Client: The target is 2-C-methyl-D-erythritol 2,4-cyclodiphosphate synthase from Dechloromonas aromatica, and the binder is a 63-residue minibinder.

Target sequence: MNFRVGQGYDVHKLVDGRKLILGGVEIPHPTGLLGHSDADALLHAITDALLGAVALGDIGRHFPDTDPRYKGADSRVLLRAAVALLAERGWRPVNVDATLIAQQPKLAPHAVAMVANVAADLGISPDCVNIKGKTNERLGYLGREEAIEAQAVALVERVG

Starting binder: MNKEKIKKEGYKTLSQASRKLNKMEKYHDKYKDDEDELDKEIKEELDEIDEILMKFNKRVDKL

The predicted pose of the binder on its target:
Amino acid sequence: MNFRVGQGYDVHKLVDGRKLILGGVEIPHPTGLLGHSDADALLHAITDALLGAVALGDIGRHFPDTDPRYKGADSRVLLRAAVALLAERGWRPVNVDATLIAQQPKLAPHAVAMVANVAADLGISPDCVNIKGKTNERLGYLGREEAIEAQAVALVERVG
Amino acid sequence: MNKEKIKKEGYKTLSQASRKLNKMEKYHDKYKDDEDELDKEIKEELDEIDEILMKFNKRVDKL
């Protein structure tokens, strides 16, 4: 009988010419996140938390940014692939608690959709997914709107 | 220790990790004039959080 816990942390630059996608939701905004995939910092942090919980490393080990298969990739596809890797090893997600730190835009209007997307991808109830939004009080590169940070912790359980 | 008690301890461990993650936001004010030091302190905190989580995982794996 086993439970395991993991954490994830991710930061992406905000740049012109990119869509802003967080938690699988495209959010209207003048800038978006820079990365090899769609740069969804929230889903990347959650993915890292799940992989870390079962000692499978991180998102970069499984979905390297040098691999052209993942250029522009939908991070929900990457998250579901990580869940499948957990399942192959007899683990499933139980609960996720995540924090998005963004000075702009406001995240509250999008939180329900983000929770729904994450819950669907993890195969768990929305009641088991929590996503908090915070500003960085105008401090540092997060407060200067140069980047968005995501943090996540996850509980997983052994199947059977 | 039964499954429900282990699960409850897992939630307590997640809460501890989450609080340490959230605390890093104060580092942006503390190290506002030295972003190299900021990055170093963030990395050190993440390593400490990983140690906390790995101790829980190793202990529960033996039960």

What is the site like?

Consultant: The binder's two helices lie across a sheet of target strands, with hydrophobic F3, V5, V153 and L155, polar Q7 and Q151, and a helix bearing Y141 at the edge. All structures and binding effects here are computed, not measured. Each step is compared with the parent, the best design so far.

Client: Binder D39, in helix 2, grazes target Y141. Is the D39->H variant going to bind worse?

Consultant: Yes, far worse by prediction, with no reliable pose. So light a contact does not explain the loss.

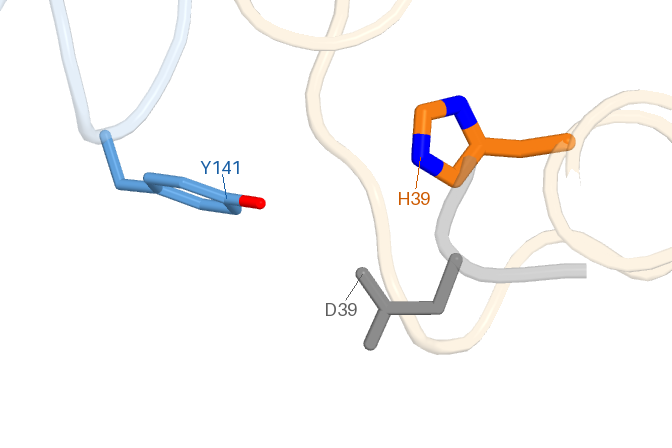
D39->H overlaid on the parent's pose near target Y141, with the old side chain gray, the new one orange and target residues blue. These views use one predicted model apiece and draw its polar contacts as dashes; the description keeps to bonds found in a majority of the models.

Client: E35 forms a salt bridge with target R144. Would you expect E35->D to help engagement?

Consultant: No, it should hinder it severely, and no dependable complex emerges. Aspartate keeps the charge but is one carbon shorter, so it may not reach the arginine.

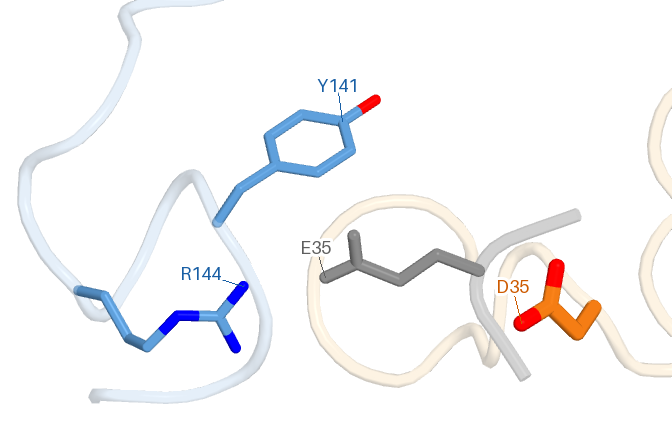
E35->D overlaid on the parent's pose, with target Y141 and R144.

Client: K7, in helix 1, lies against target F3. Would K7->W mature affinity?

Consultant: No, predicted affinity erodes sharply and the pose becomes uncertain. A rigid indole may not fit where a flexible lysine does.

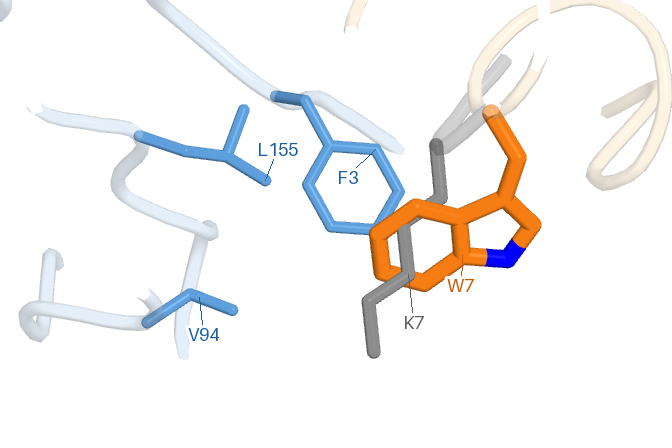
K7->W overlaid on the parent's pose, with target F3, V94 and L155.

Client: N22 hydrogen-bonds to target T99 and Q151. Is binding lost with N22->H?

Consultant: Yes, modelled binding declines steeply, without a convincing pose. The ring probably suits this polar patch less well than an amide.

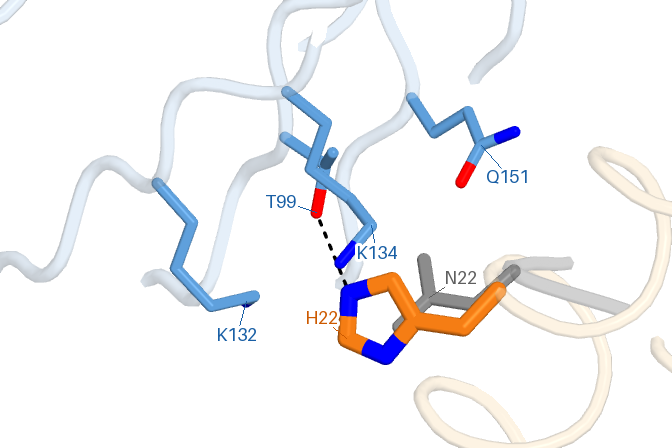
N22->H with target T99, K132, K134 and Q151.

Client: L14 nestles against target V5, V153, A154 and L155. Will L14->H bind worse?

Consultant: Yes, far worse in the prediction, which finds no settled placement. Burying a polar ring in this hydrophobic patch is probably costly.

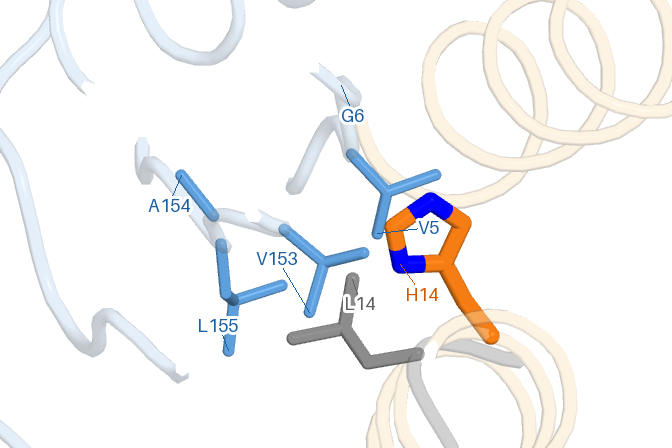
L14->H overlaid on the parent's pose, with target V5, V153, A154 and L155.

Client: Back to N22 and its bonds to target T99 and Q151. Would you expect N22->Q to help?

Consultant: Yes, it should help, and this becomes the parent. Q22 only brushes target T99, K132 and Q151, while binder K7 gains contact with target L155. The binder may seat differently, but the contacts offer no clear explanation.

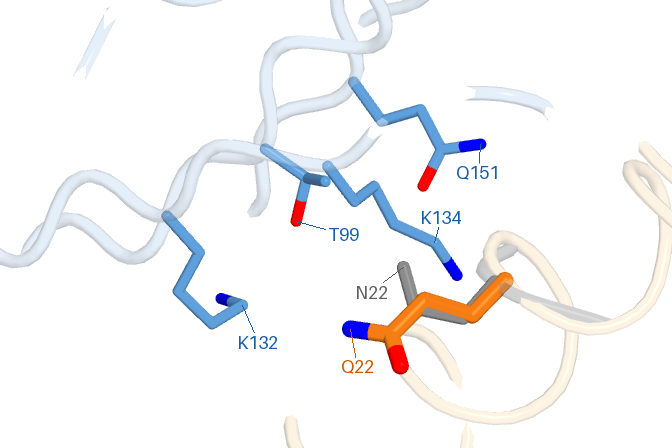
N22->Q with target T99, K132, K134 and Q151.

Client: V60, late in helix 2, rests on target M1. Would V60->S count as affinity-maturing?

Consultant: Yes, it matures predicted affinity and is carried forward. S60 hydrogen-bonds to the backbone of target F3, and binder F56 gains target F3 and R4, though binder H28 loses target L139. A small polar residue plausibly suits this exposed strand backbone.

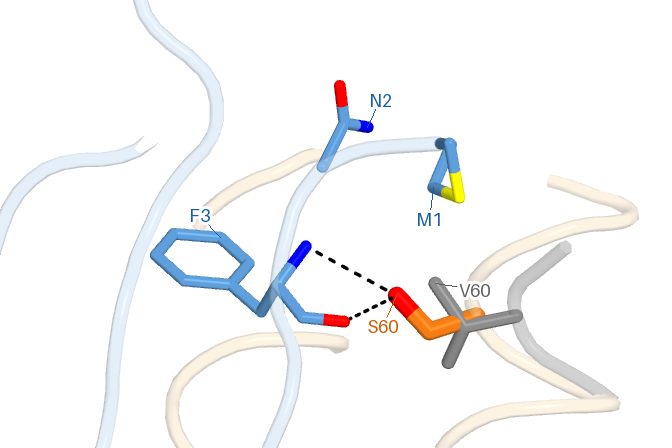
V60->S with target M1, N2 and F3.

Client: L14 sits in its hydrophobic patch, E25 touches target I101, and D29 touches target L139. Is binding lost with L14->M + E25->Q + D29->I?

Consultant: No, the model shows a gain, and all three enter the parent. M14 keeps leucine's contacts and adds target N95 and V96. Q25 hydrogen-bonds to target N136 and the T135 backbone, while I29 gives L139 a hydrophobic partner. Binder T13, A17 and S18 also engage target V5, V153 and D97, respectively. Broader coverage may explain the gain, but no single substitution can take the credit.

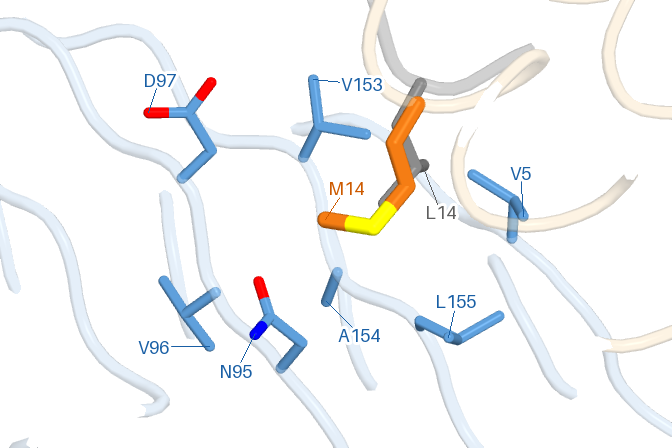
L14->M with target V5, N95, V96, V153, A154 and L155.

Client: Q22 now skims target T99, K132, K134 and Q151. Is the Q22->N variant going to bind worse?

Consultant: No, about equally by prediction, so Q22 stays. Asparagine restores the hydrogen bonds to T99 and Q151 without benefit. Glutamine's earlier advantage apparently depends on the surrounding sequence.

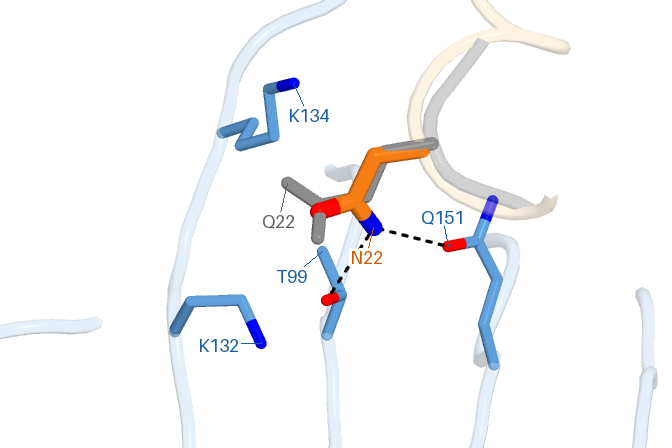
Q22->N with target T99, K132, K134 and Q151.

Client: M14 covers the hydrophobic patch, M24 touches target Y9, and L53 lies along target V5, G6 and Q7. Would M14->L + M24->F + L53->I help engagement?

Consultant: No, it should hinder it. F24 and I53 keep their partners, but L14 loses target V5, N95 and V96, and binder Y11 loses its hydrogen bond to N95. Thinner packing or phenylalanine's bulk could be responsible.

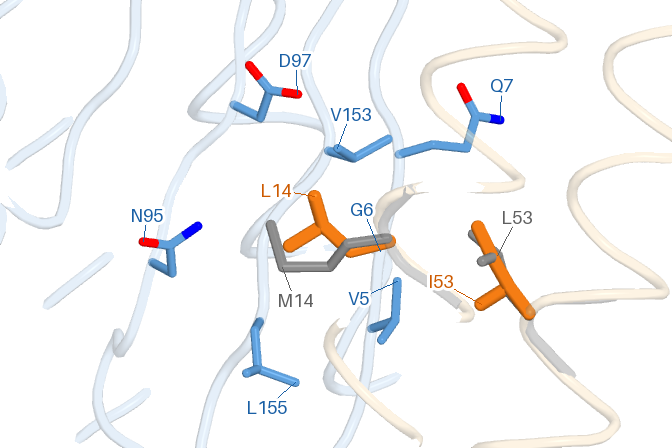
M14->L + L53->I with target V5, G6, Q7, N95, V153 and L155.

Client: K23 has no lasting target contact, while M14 and M24 sit as before. Would M14->L + K23->Q + M24->F mature affinity?

Consultant: No, computed affinity erodes greatly, leaving no trustworthy pose. This shares L14 and F24 with the previous step, but does not separate their effects.

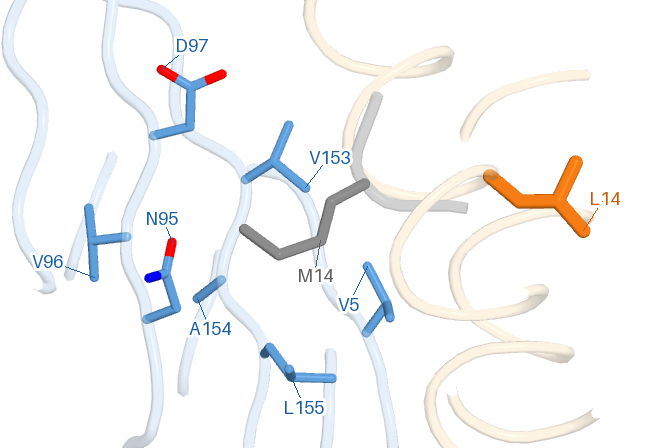
M14->L overlaid on the parent's pose, with target V5, N95, V96, V153 and L155.

Client: K32, in the loop between the helices, brushes target L139, G140 and R144. M14 and L53 rest on the sheet. Is binding lost with M14->L + K32->A + L53->I?

Consultant: No, it is predicted to be preserved, and the parent stays. L14 loses target V5 and V96 but adds D97, A32 settles on L139, and I53 keeps its contacts. Binder Y11 again loses its bond to target N95. That makes F24 the likelier culprit in the previous two steps, unless A32 compensates here.

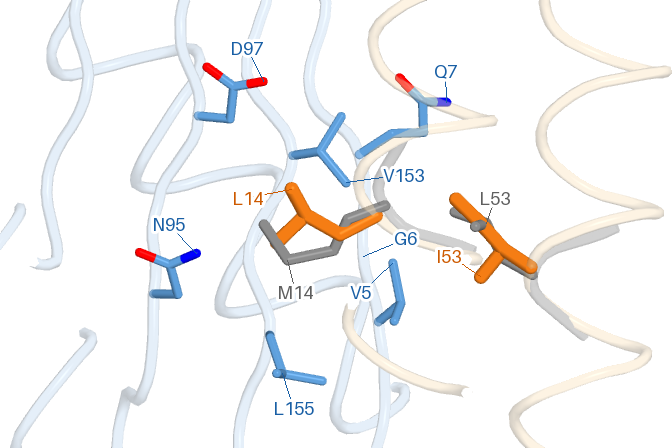
M14->L + L53->I with target V5, G6, Q7, D97, V153 and L155.

Client: Terminal L63 grazes target M1, with K32 and L53 placed as before. Will K32->A + L53->I + L63->N bind worse?

Consultant: No, about equally in the model, so none is adopted. A32 and N63 make only glancing contacts, and I53 covers the same strand as leucine, which probably explains the tolerance.

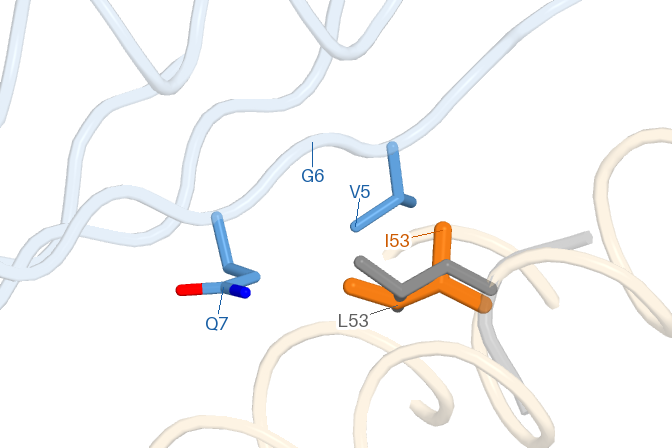
L53->I with target V5, G6 and Q7.

Client: H28 lies against target Y141 and L142 and hydrogen-bonds to E149. L46 touches target Y9, and D61 forms a salt bridge with target R4. Would you expect H28->D + L46->I + D61->L to help?

Consultant: No, it should hinder engagement badly. D28 bonds to the backbone of target Y141 and L142 but loses E149, which it may repel. I46 adds target Q7, and L61 trades the salt bridge for contact with target N2 and W91. Binder S18 and L38 lose target D97 and Y141. The lost polar pairings are plausible causes, though none is isolated.

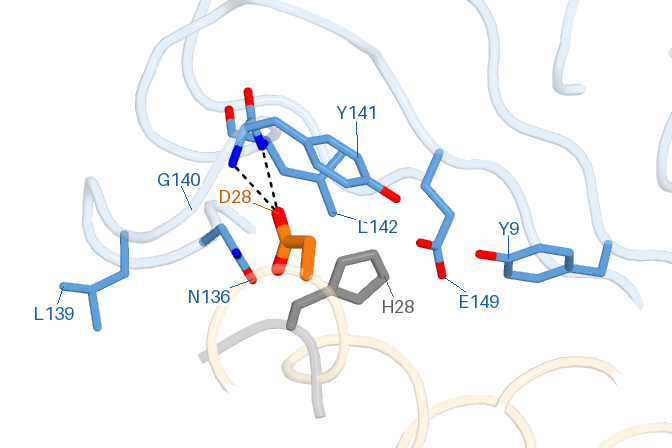
H28->D with target G140, Y141, L142 and E149.

Client: K3 touches target F3 and pairs with E157, L46 meets target Y9, and L53 lines target V5 through Q7. Would K3->F + L46->V + L53->F be affinity-maturing?

Consultant: No, it erodes predicted affinity. The new phenylalanine at binder position 3 touches only target M1, forfeiting the salt bridge. V46 keeps Y9 and gains a backbone hydrogen bond with target Q7. F53 reaches target V153, but binder T13 and M14 lose target V5, perhaps crowded out by the ring.

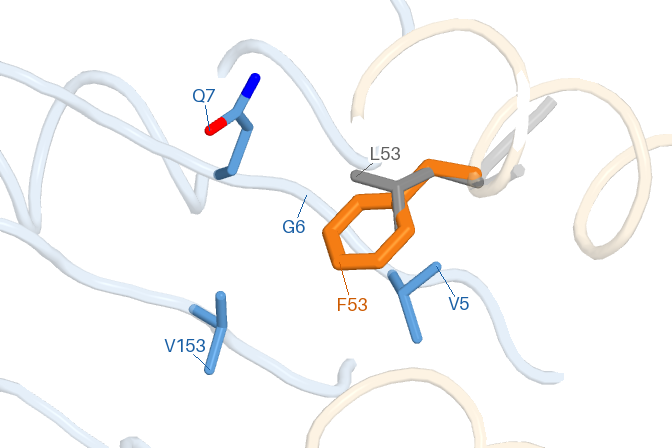
L53->F with target V5, G6, Q7 and V153.

Client: F56 spans target F3, R4 and V5. Is binding lost with F56->V?

Consultant: Yes, computed binding declines. Valine reaches only target F3, which binder K3 and K7 stop touching. New contacts elsewhere apparently cannot replace the ring's coverage.

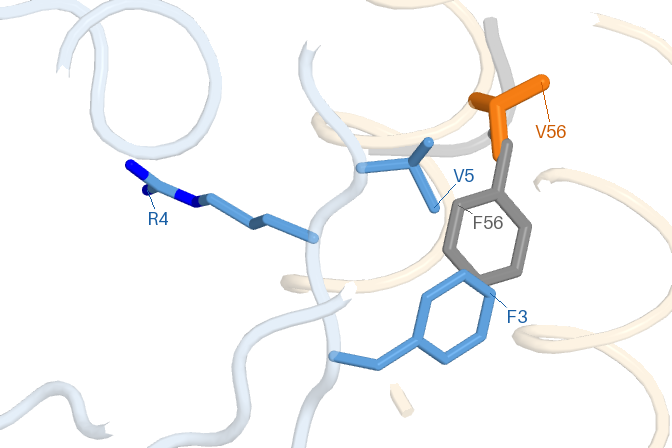
F56->V with target F3, R4 and V5.

Client: At that same spot on target F3, R4 and V5, is the F56->I variant going to bind worse?

Consultant: Yes, worse by prediction. Isoleucine also reaches only target F3, and binder K3 and K7 again lose it. Hydrophobicity alone seems insufficient without phenylalanine's broad face.

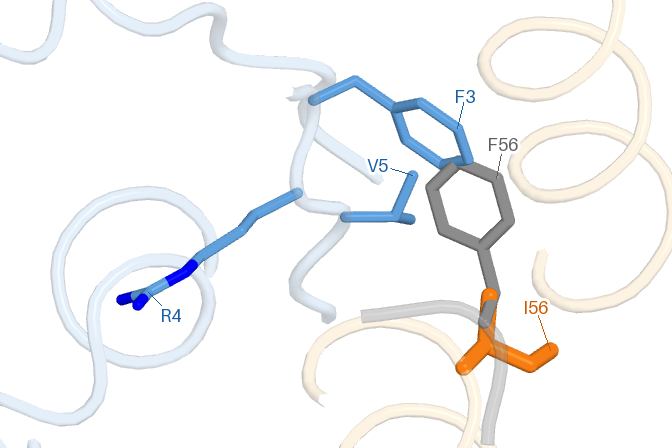
F56->I with target F3, R4 and V5.

Client: Which design is best overall?

Consultant: The one carrying L14->M + N22->Q + E25->Q + D29->I + V60->S. It is predicted to bind far better than the start, with a confidently modelled interface.

Final binder: MNKEKIKKEGYKTMSQASRKLQKMQKYHIKYKDDEDELDKEIKEELDEIDEILMKFNKRSDKL

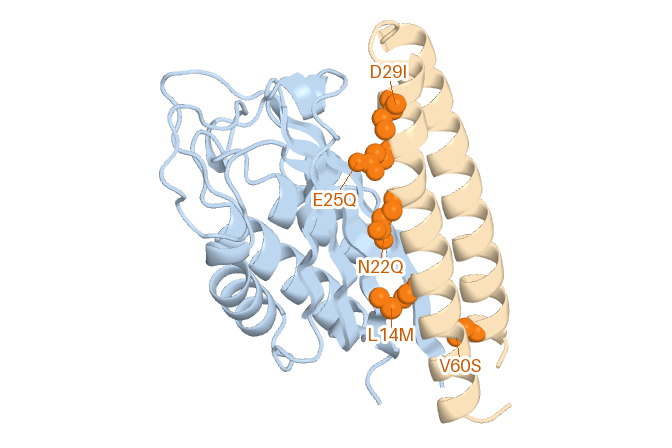
The final complex, with the target pale blue, the binder pale orange and the side chains that differ from the start as orange spheres.

Client: What does this target want from a binder?

Consultant: The predictions favor hydrophobic coverage of the sheet: methionine or leucine at binder position 14 against target V153 and L155, leucine or isoleucine at 53 along target V5 through Q7, and phenylalanine at 56. Around that core they favor an amide at 22 and serine at 60 for the target's backbone. Q25 and I29 suit the target loop carrying N136 and L139, though their support comes only as part of a group.

They also favor keeping binder H28 near target E149, and K3 and D61 opposite target E157 and R4, again on evidence from combined substitutions. They disfavor histidine at binder positions 14, 22 and 39, tryptophan at 7, aspartate at 35, valine or isoleucine at 56 and, less certainly, phenylalanine at 24.